Side-chain changes in a minibinder against a lipocalin-like protein

Target, a lipocalin-like domain-containing protein from Sphingobacteriales (possibly one domain of it): MKIFKNLMVAFLLFGALSACKKSEGGDTQIGSGSMSAKVDGKDWTAGLAVQASKAGGVLALGGTGNGAQININIIAYSGPKSYPLGGPATGINPNQAIYTITNPLPPVAYNTMVGLGNGSLNVTKDEGGYVEGTFSYTARNQAGVTVTITDGKFKAKVQ

Starting binder, 64 residues in three helices: ESEYEELKRELLNFVKNMPKHELGSFREQLEQRIEFLEEEGFDSEHAREFKRVLKEVIRAIKKR

This is the structural model for those sequences.
Amino acid sequence: MKIFKNLMVAFLLFGALSACKKSEGGDTQIGSGSMSAKVDGKDWTAGLAVQASKAGGVLALGGTGNGAQININIIAYSGPKSYPLGGPATGINPNQAIYTITNPLPPVAYNTMVGLGNGSLNVTKDEGGYVEGTFSYTARNQAGVTVTITDGKFKAKVQ
Amino acid sequence: ESEYEELKRELLNFVKNMPKHELGSFREQLEQRIEFLEEEGFDSEHAREFKRVLKEVIRAIKKR
């Protein structure tokens, strides 16, 4: 139950992200965005819509692919710069990165918040209705298992 | 001054300069973080202090 509720909270942060799925052909969403990374050293690529929003002073970024989701939320977003995700042992900042394994069930979520992990999102471009940048982070689930996200790249249309 | 008080001050300053029509969405984002911590059962000292800071900022938003 808690794991499913955790997924629902992440879903709400991105609106209907998981409800909208499907590409129009084989090379989908290049013009509407892309997101990729290495998850514990293995390639991960978003295969579904990569989206961003800027409502309420928050940059919310998300992508779904390969049985998993990556979600990043920046509170008090102020344009292109580097934003911390989690932090050192005292690690308090409101910015959050999540990695959620959605298949197989039950889902398993890893989070940077409240000292569980650390990393950064570097926004390099915010223009023309798109945000672009890089990211990397480590995150931990409640069982104390760590995931490492490296070589993160994104280009997302701001909805 | 602790990192929690520093965070609180930064968020309050951001809220002070925020357009009124954006305050509701910002509050909702803070509330969702509190809900996450409570529903996932995070009750460490860090989690409690983080929630305290967010609640204080939420109260400030409601007074604005």

The target site combined a largely hydrophobic N-terminal helix, strands bearing V58, N73, I75 and Q96, and loops around G56, P94 and M113. All structures and binding outcomes described here were computed, not measured. Each trial changed the current lead, initially the starting binder, and was compared with it. Changes always refer to binder residues.

Trial 1 made E3W+Y4W+F14Y in helix 1 and E40K in helix 2. The old residues had no assignable contacts, because the model could not place the starting binder reliably. The variant ranked lower and was dropped. It too lacked a reliable position, leaving no contacts to explain the result.

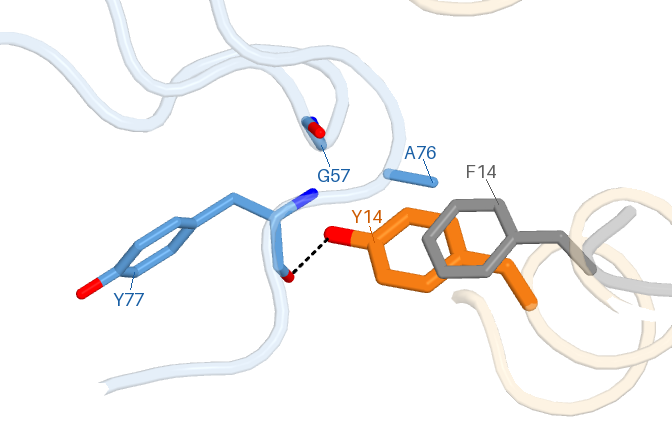
F14Y near target G57, A76 and Y77, with the old side chain gray, the new one orange and target residues blue. Here and below, any dashes link polar atoms that lie close in one sampled model; the text counts only contacts that most of the models share.

Trial 2 made Q29H in helix 2, where the glutamine likewise had no defined partner. The variant was predicted to bind far better and became the current lead. The binder now settled on the target, with H29 hydrogen-bonded to the backbone of target A55 and resting on target V58. A ring that offers both a flat packing face and polar nitrogens probably suited this mix of exposed backbone and hydrophobic side chain.

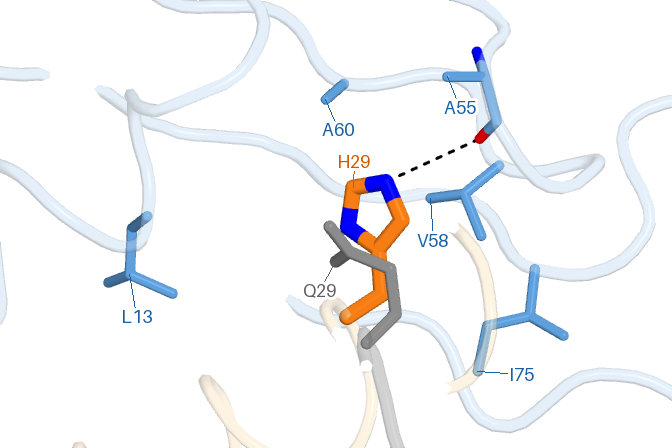
Q29H with target L13, A55, V58, A60 and I75.

Trial 3 made E6R+F50L. E6, in helix 1, had no lasting contact, while F50, in helix 3, lay against target P94, M113 and V114. The pair ranked higher and was carried forward. R6 only grazed target I92, and L50 kept just target P94. The binder shifted, bringing its F26 onto target G57 and A76 and its F36 onto target M113, while losing a hydrogen bond to target G56. The smaller leucine may have allowed better seating, but neither change was tested alone.

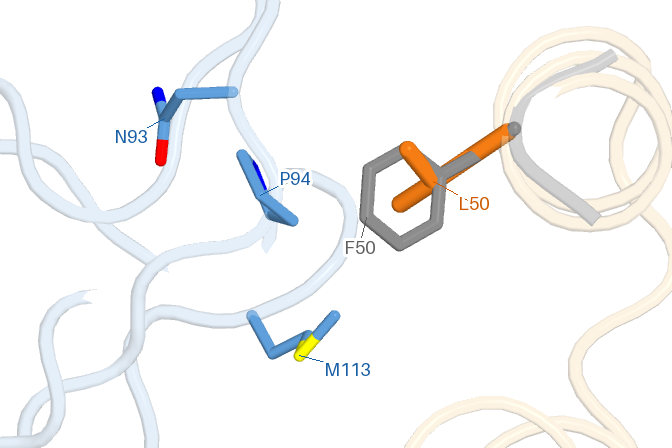
F50L with target N93, P94 and M113, the old binder overlaid on the new pose.

Trial 4 made L7T+S25P. L7, in helix 1, rested on target P94, and S25, in helix 2, brushed target A55 and G56. The variant underperformed in silico. T7 met target I92 instead of P94, and P25 only skimmed target G56. Lost leucine packing or proline's tendency to disrupt helices could account for this.

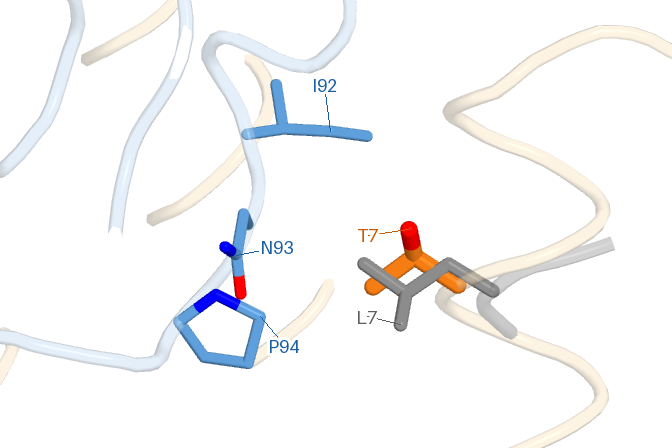
L7T with target I92, N93 and P94.

Trial 5 made F26M+F36L+F42I+L54A. F26 covered target G56, G57, I75 and A76, and F36 met target I3 and M113. The loop residue F42 lay on target L116, and L54 of helix 3 grazed target P94. The predicted loss was large. The binder moved, M26 lay on target G56, V58 and I75, L36 retained only target M113, and I42 and A54 had no lasting contact. Removing so much hydrophobic bulk probably weakened both the interface and the binder's core.

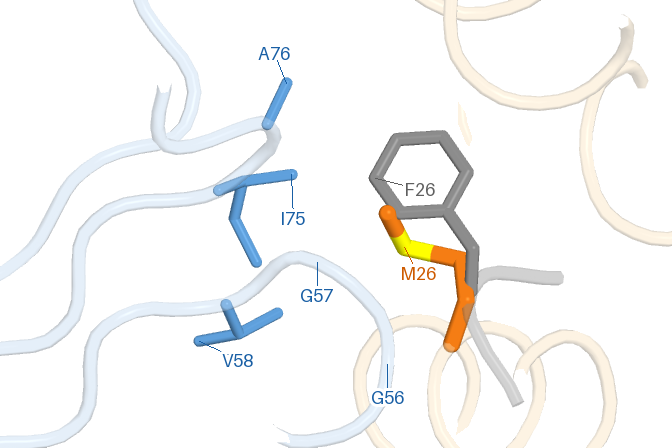
F26M with target G56, G57, V58, I75 and A76.

Trial 6 made Y4R+E22M+R33E+L54N. Y4 rested on target I92, E22 brushed target G56 and G57, and L54 grazed target P94. R33, in helix 2, hydrogen-bonded to the backbone of target P94 and lay against target M113. The variant ranked far lower and could not be placed reliably. Glutamate cannot donate a hydrogen bond to a backbone carbonyl, and asparagine would poorly replace a core leucine, though neither effect was isolated.

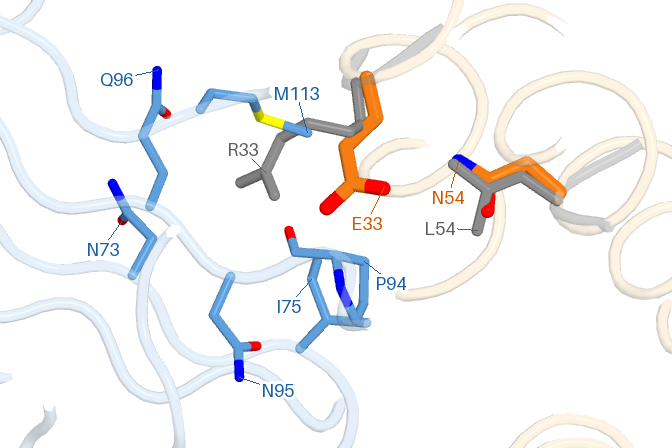
R33E and L54N overlaid on the earlier pose, with target N73, I75, P94, Q96 and M113.

Trial 7 made R33K+E40Y+H46N+K63R. R33 held target P94 and M113, while E40 lay on target K2 and hydrogen-bonded to the backbone of target I3. In helix 3, H46 met target P88 and I92, and K63 had no lasting contact. The ranking was about unchanged, so the current lead stayed. K33 added hydrogen bonds to target N73 and Q96, Y40 reached target N6 and Q142, and N46 met target G91, I92 and V114. Contacts lost by binder Y4 and F26 may have offset these additions.

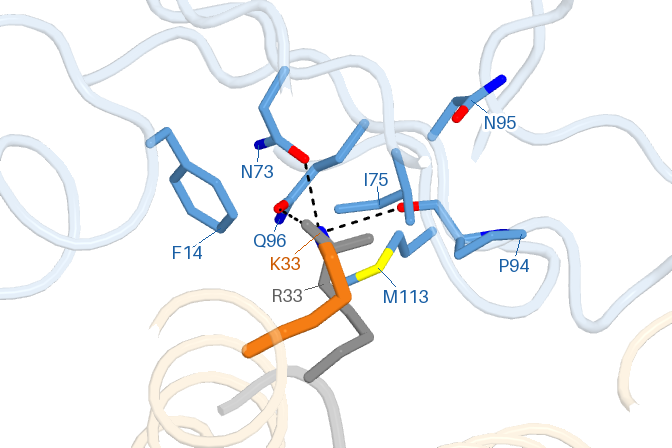
R33K with target N73, I75, P94, Q96 and M113.

Trial 8 made F26I+H29I in helix 2, where F26 covered target G56, G57, I75 and A76 and H29 lay on target G56 and V58. The variant was predicted to bind worse. I26 barely reached target G56 and I75, while I29 sat on target V58 and I75. Flat rings probably fitted this glycine-rich surface better than branched side chains did.

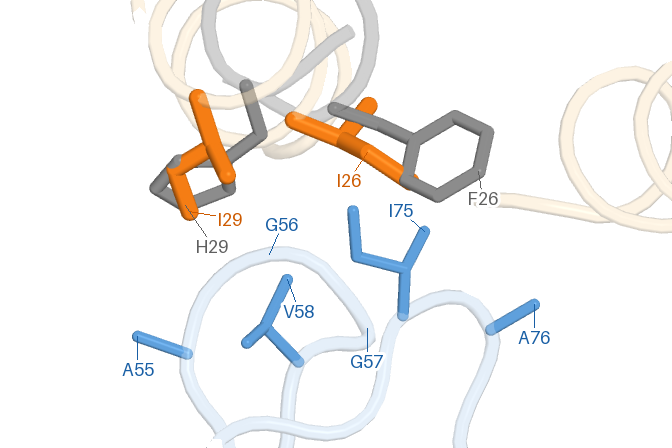
F26I and H29I with target A55, G56, G57, V58, I75 and A76.

Trial 9 made L11A+S25T+F42L+L50K. L11 grazed target A76, S25 brushed target A55 and G56, F42 lay on target L116, and L50 rested on target P94. The variant underperformed by a wide margin in silico, with no reliable position. A charge in the hydrophobic setting of position 50 was a plausible cause, as was lost bulk at 11 and 42.

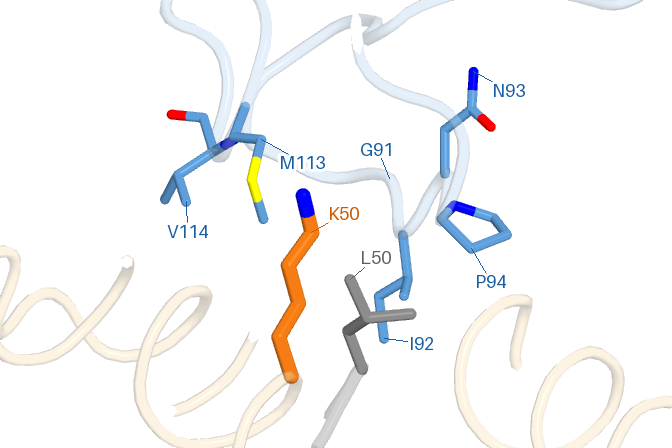
L50K with target I92, P94, M113 and V114.

Trial 10 made L11F+M18N+F36T+E40L. L11 and the loop residue M18 lightly touched target A76 and target G56 and G57, respectively. F36 met target I3 and M113, and E40 met target K2 and I3. A large predicted loss followed, and the binder's placement became uncertain. Small polar replacements at 18 and 36 may have removed needed hydrophobic surface.

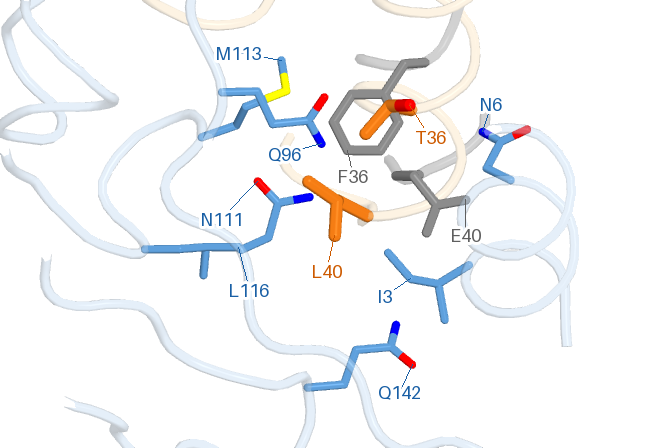
E40L and F36T with target I3, N6, N111, M113 and Q142.

Trial 11 made E39D in helix 2, where the glutamate just reached target K2. Predicted binding was essentially level, and the change was not kept. D39 formed a salt bridge with target K5. Such a pair may yield little when water competes for both charges.

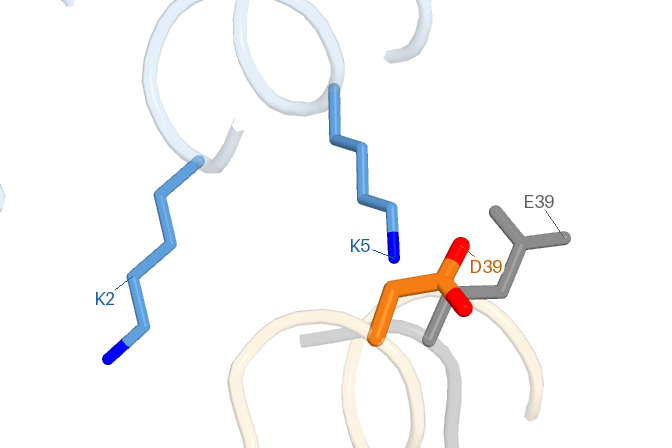
E39D with target K2 and K5.

Trial 12 made E3F+F14K in helix 1. E3 lay on target I92, and F14 on target G57, A76 and Y77. The variant ranked far lower. F3 spread over target P88, G91, I92 and N93, while K14 hydrogen-bonded to the backbone of target G57 and kept target A76 but not Y77. The cost of placing a charge at a hydrophobic position may have outweighed the added contacts.

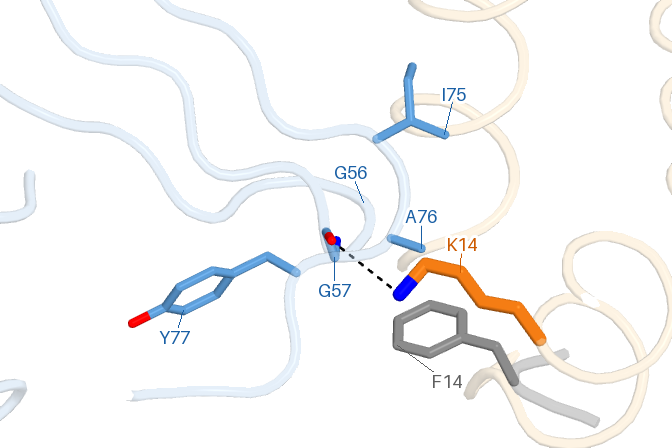
F14K with target G56, G57, I75, A76 and Y77.

Trial 13 made F14G+S25A, replacing the ring on target G57, A76 and Y77 and the serine beside target A55 and G56. The variant was predicted to bind far worse and had no dependable placement. Glycine was the likelier cause, since it offers no side chain for packing and destabilizes helices.

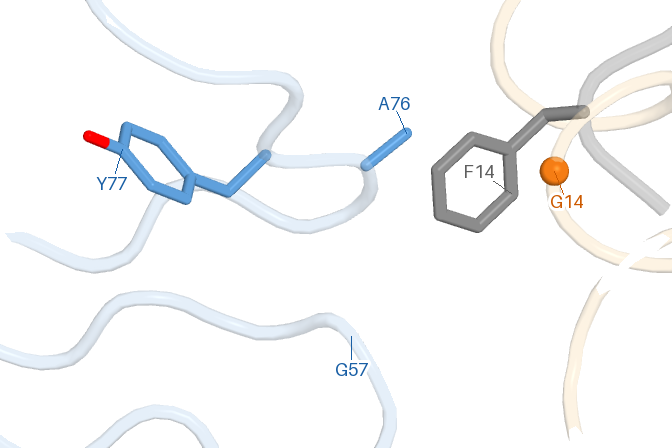
F14G with target G57, A76 and Y77.

Trial 14 made E3N+H29F+L30S+F36W. E3 lay on target I92, H29 on target G56 and V58, and F36 on target I3 and M113, while L30 grazed target I75. The variant ranked far lower. F29 met target V58 and I75, and W36 met target N111 and M113, but N3 touched the target only lightly and S30 had no lasting contact. Serine may have weakened the binder's core, and phenylalanine lacked histidine's hydrogen-bonding ability.

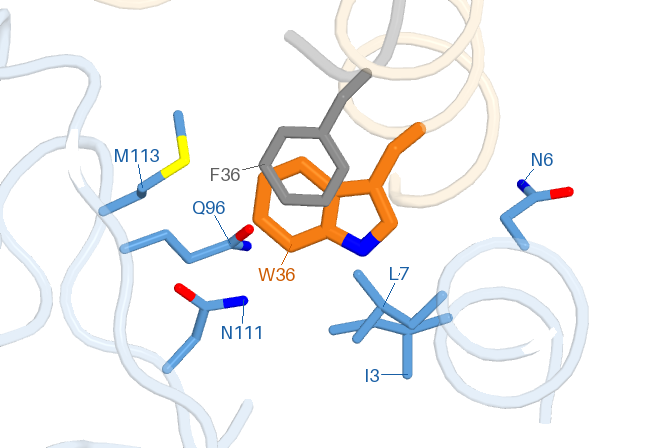
F36W with target I3, N6, Q96, N111 and M113.

Trial 15 made F14L+F36Y+L37H+F42R. F14 covered target G57, A76 and Y77, F36 met target I3 and M113, L37 lay on target M113 and V114, and F42 on target L116. The predicted loss was large, and no reliable position emerged. Adding polar or charged groups at 36, 37 and 42 together may have disrupted their hydrophobic cluster.

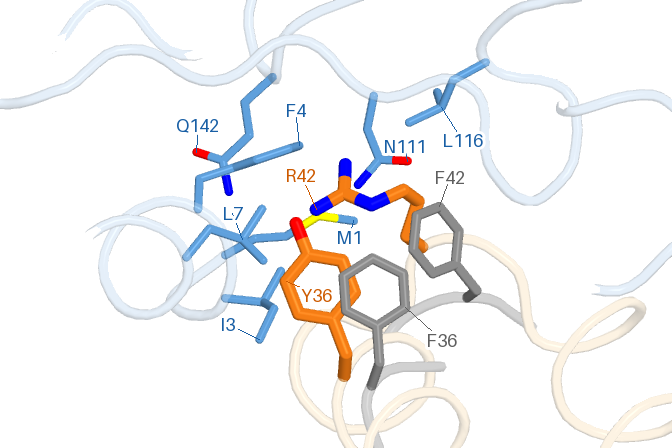
F36Y and F42R overlaid on the earlier pose, with target I3, F4, N111 and L116.

Trial 16 made E40W at the end of helix 2, where the glutamate lay on target K2 and hydrogen-bonded to the backbone of target I3. The variant underperformed in silico. W40 reached target N111, N141 and Q142, with a backbone hydrogen bond to the last. Binder F26 lost target A76 and binder H46 lost target P88, so accommodating the large ring may have cost packing elsewhere.

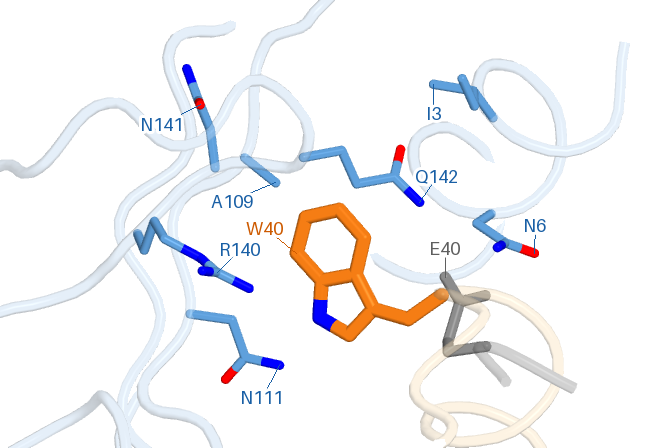
E40W with target I3, N6, N111, N141 and Q142.

Trial 17 made R33K+E39D+E40W+H46N. R33 held target P94 and M113, E39 grazed target K2, E40 met target K2 and I3, and H46 lay on target P88 and I92. The combination outperformed the current lead in silico and replaced it. K33 hydrogen-bonded to target N73, Q96 and the P94 backbone, D39 met target K5, and N46 hydrogen-bonded to the backbone of target A89 and T90. W40 lay among target N6, A109, L116, N141 and Q142. E40W alone had ranked lower, E39D alone was neutral, and the other two had appeared in a neutral trial, so the gain probably depended on the combination.

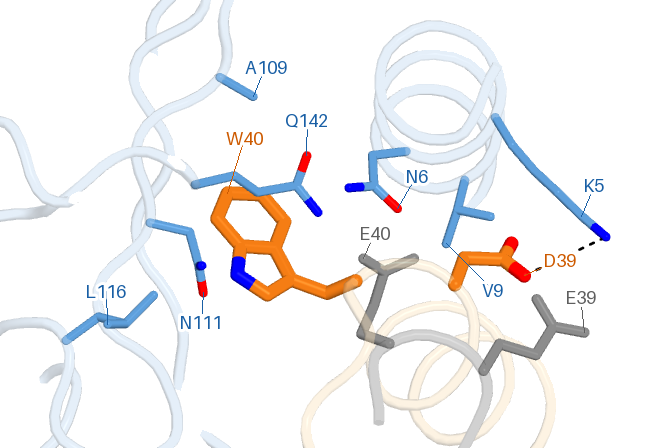
E40W and E39D with target K5, N6, V9, A109, L116 and Q142.

Trial 18 made F14L+L37N. F14 lay on target G57 and A76, and L37, in helix 2, on target M113. The variant was predicted to bind better, and both changes were kept. L14 retained target A76 and N37 only grazed target M113, while binder E3, Y4 and M18 gained contact with target G91, I92 and G56, respectively. Smaller side chains may have eased the fit, although the contacts gave no clear explanation. The result suggested that F14L alone did not explain the loss in trial 15.

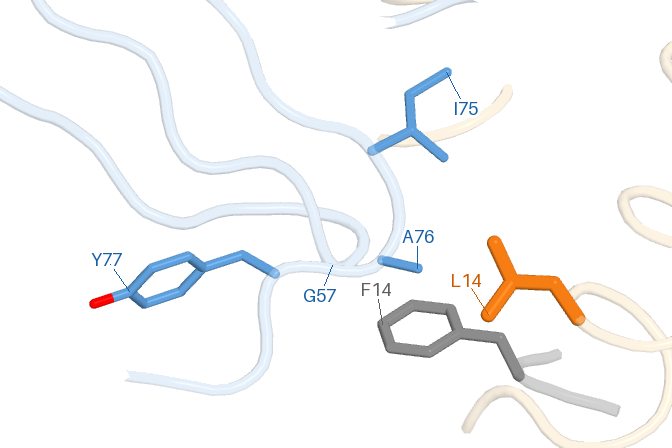
F14L with target G57, I75, A76 and Y77.

The trial 18 design was the best overall. It carried E6R+F14L+Q29H+R33K+L37N+E39D+E40W+H46N+F50L, ranked far higher than the start and had a confidently predicted interface.

Final binder: ESEYERLKRELLNLVKNMPKHELGSFREHLEQKIEFNEDWGFDSENARELKRVLKEVIRAIKKR

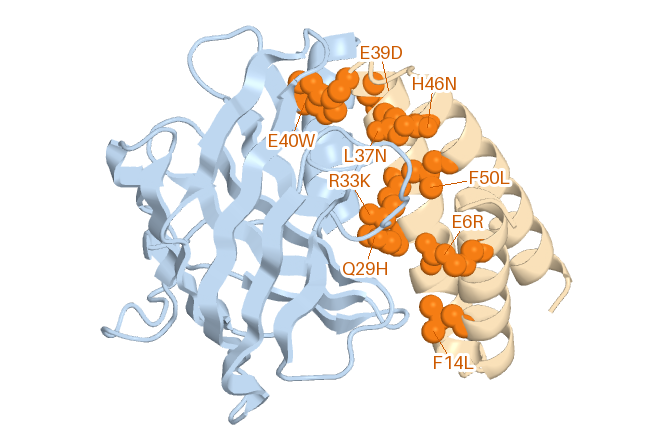
The final complex, with the target pale blue, the binder pale orange and side chains that differ from the start as orange spheres.

The predictions favored an interface carried by binder helix 2. Histidine at 29, the only change to give a gain alone, finally rested on target V58 and I75 and hydrogen-bonded to target N73. Beside it, the model favored a flat aromatic at 26 over target G56, V58 and I75, and a long hydrogen-bond donor at 33 for target N73, Q96 and the P94 backbone. Binder E22 and Q32 bonded to the target backbone at G56 and at L12 and L13, respectively. F36 lay against target L13, I98, A109 and N111. D39 paired with target K5, and W40 covered target N6, T100 and P107 to A109, though these two were favored only in combination with other changes.

Around that helix, the predictions favored hydrophobic support: leucine at 7 on target P94, at 14 on target A76 and at 50 on target M113 and V114, with F42 on target L116, N141 and Q142. They disfavored variants with charge at 14, 42 or 50, glycine at 14, proline at 25, glutamate at 33, replacements for F26 or F36, or small residues at 30 and 54. These cautions came from grouped changes and so remained tentative for any one position. Extra contacts alone did not reliably improve predicted binding.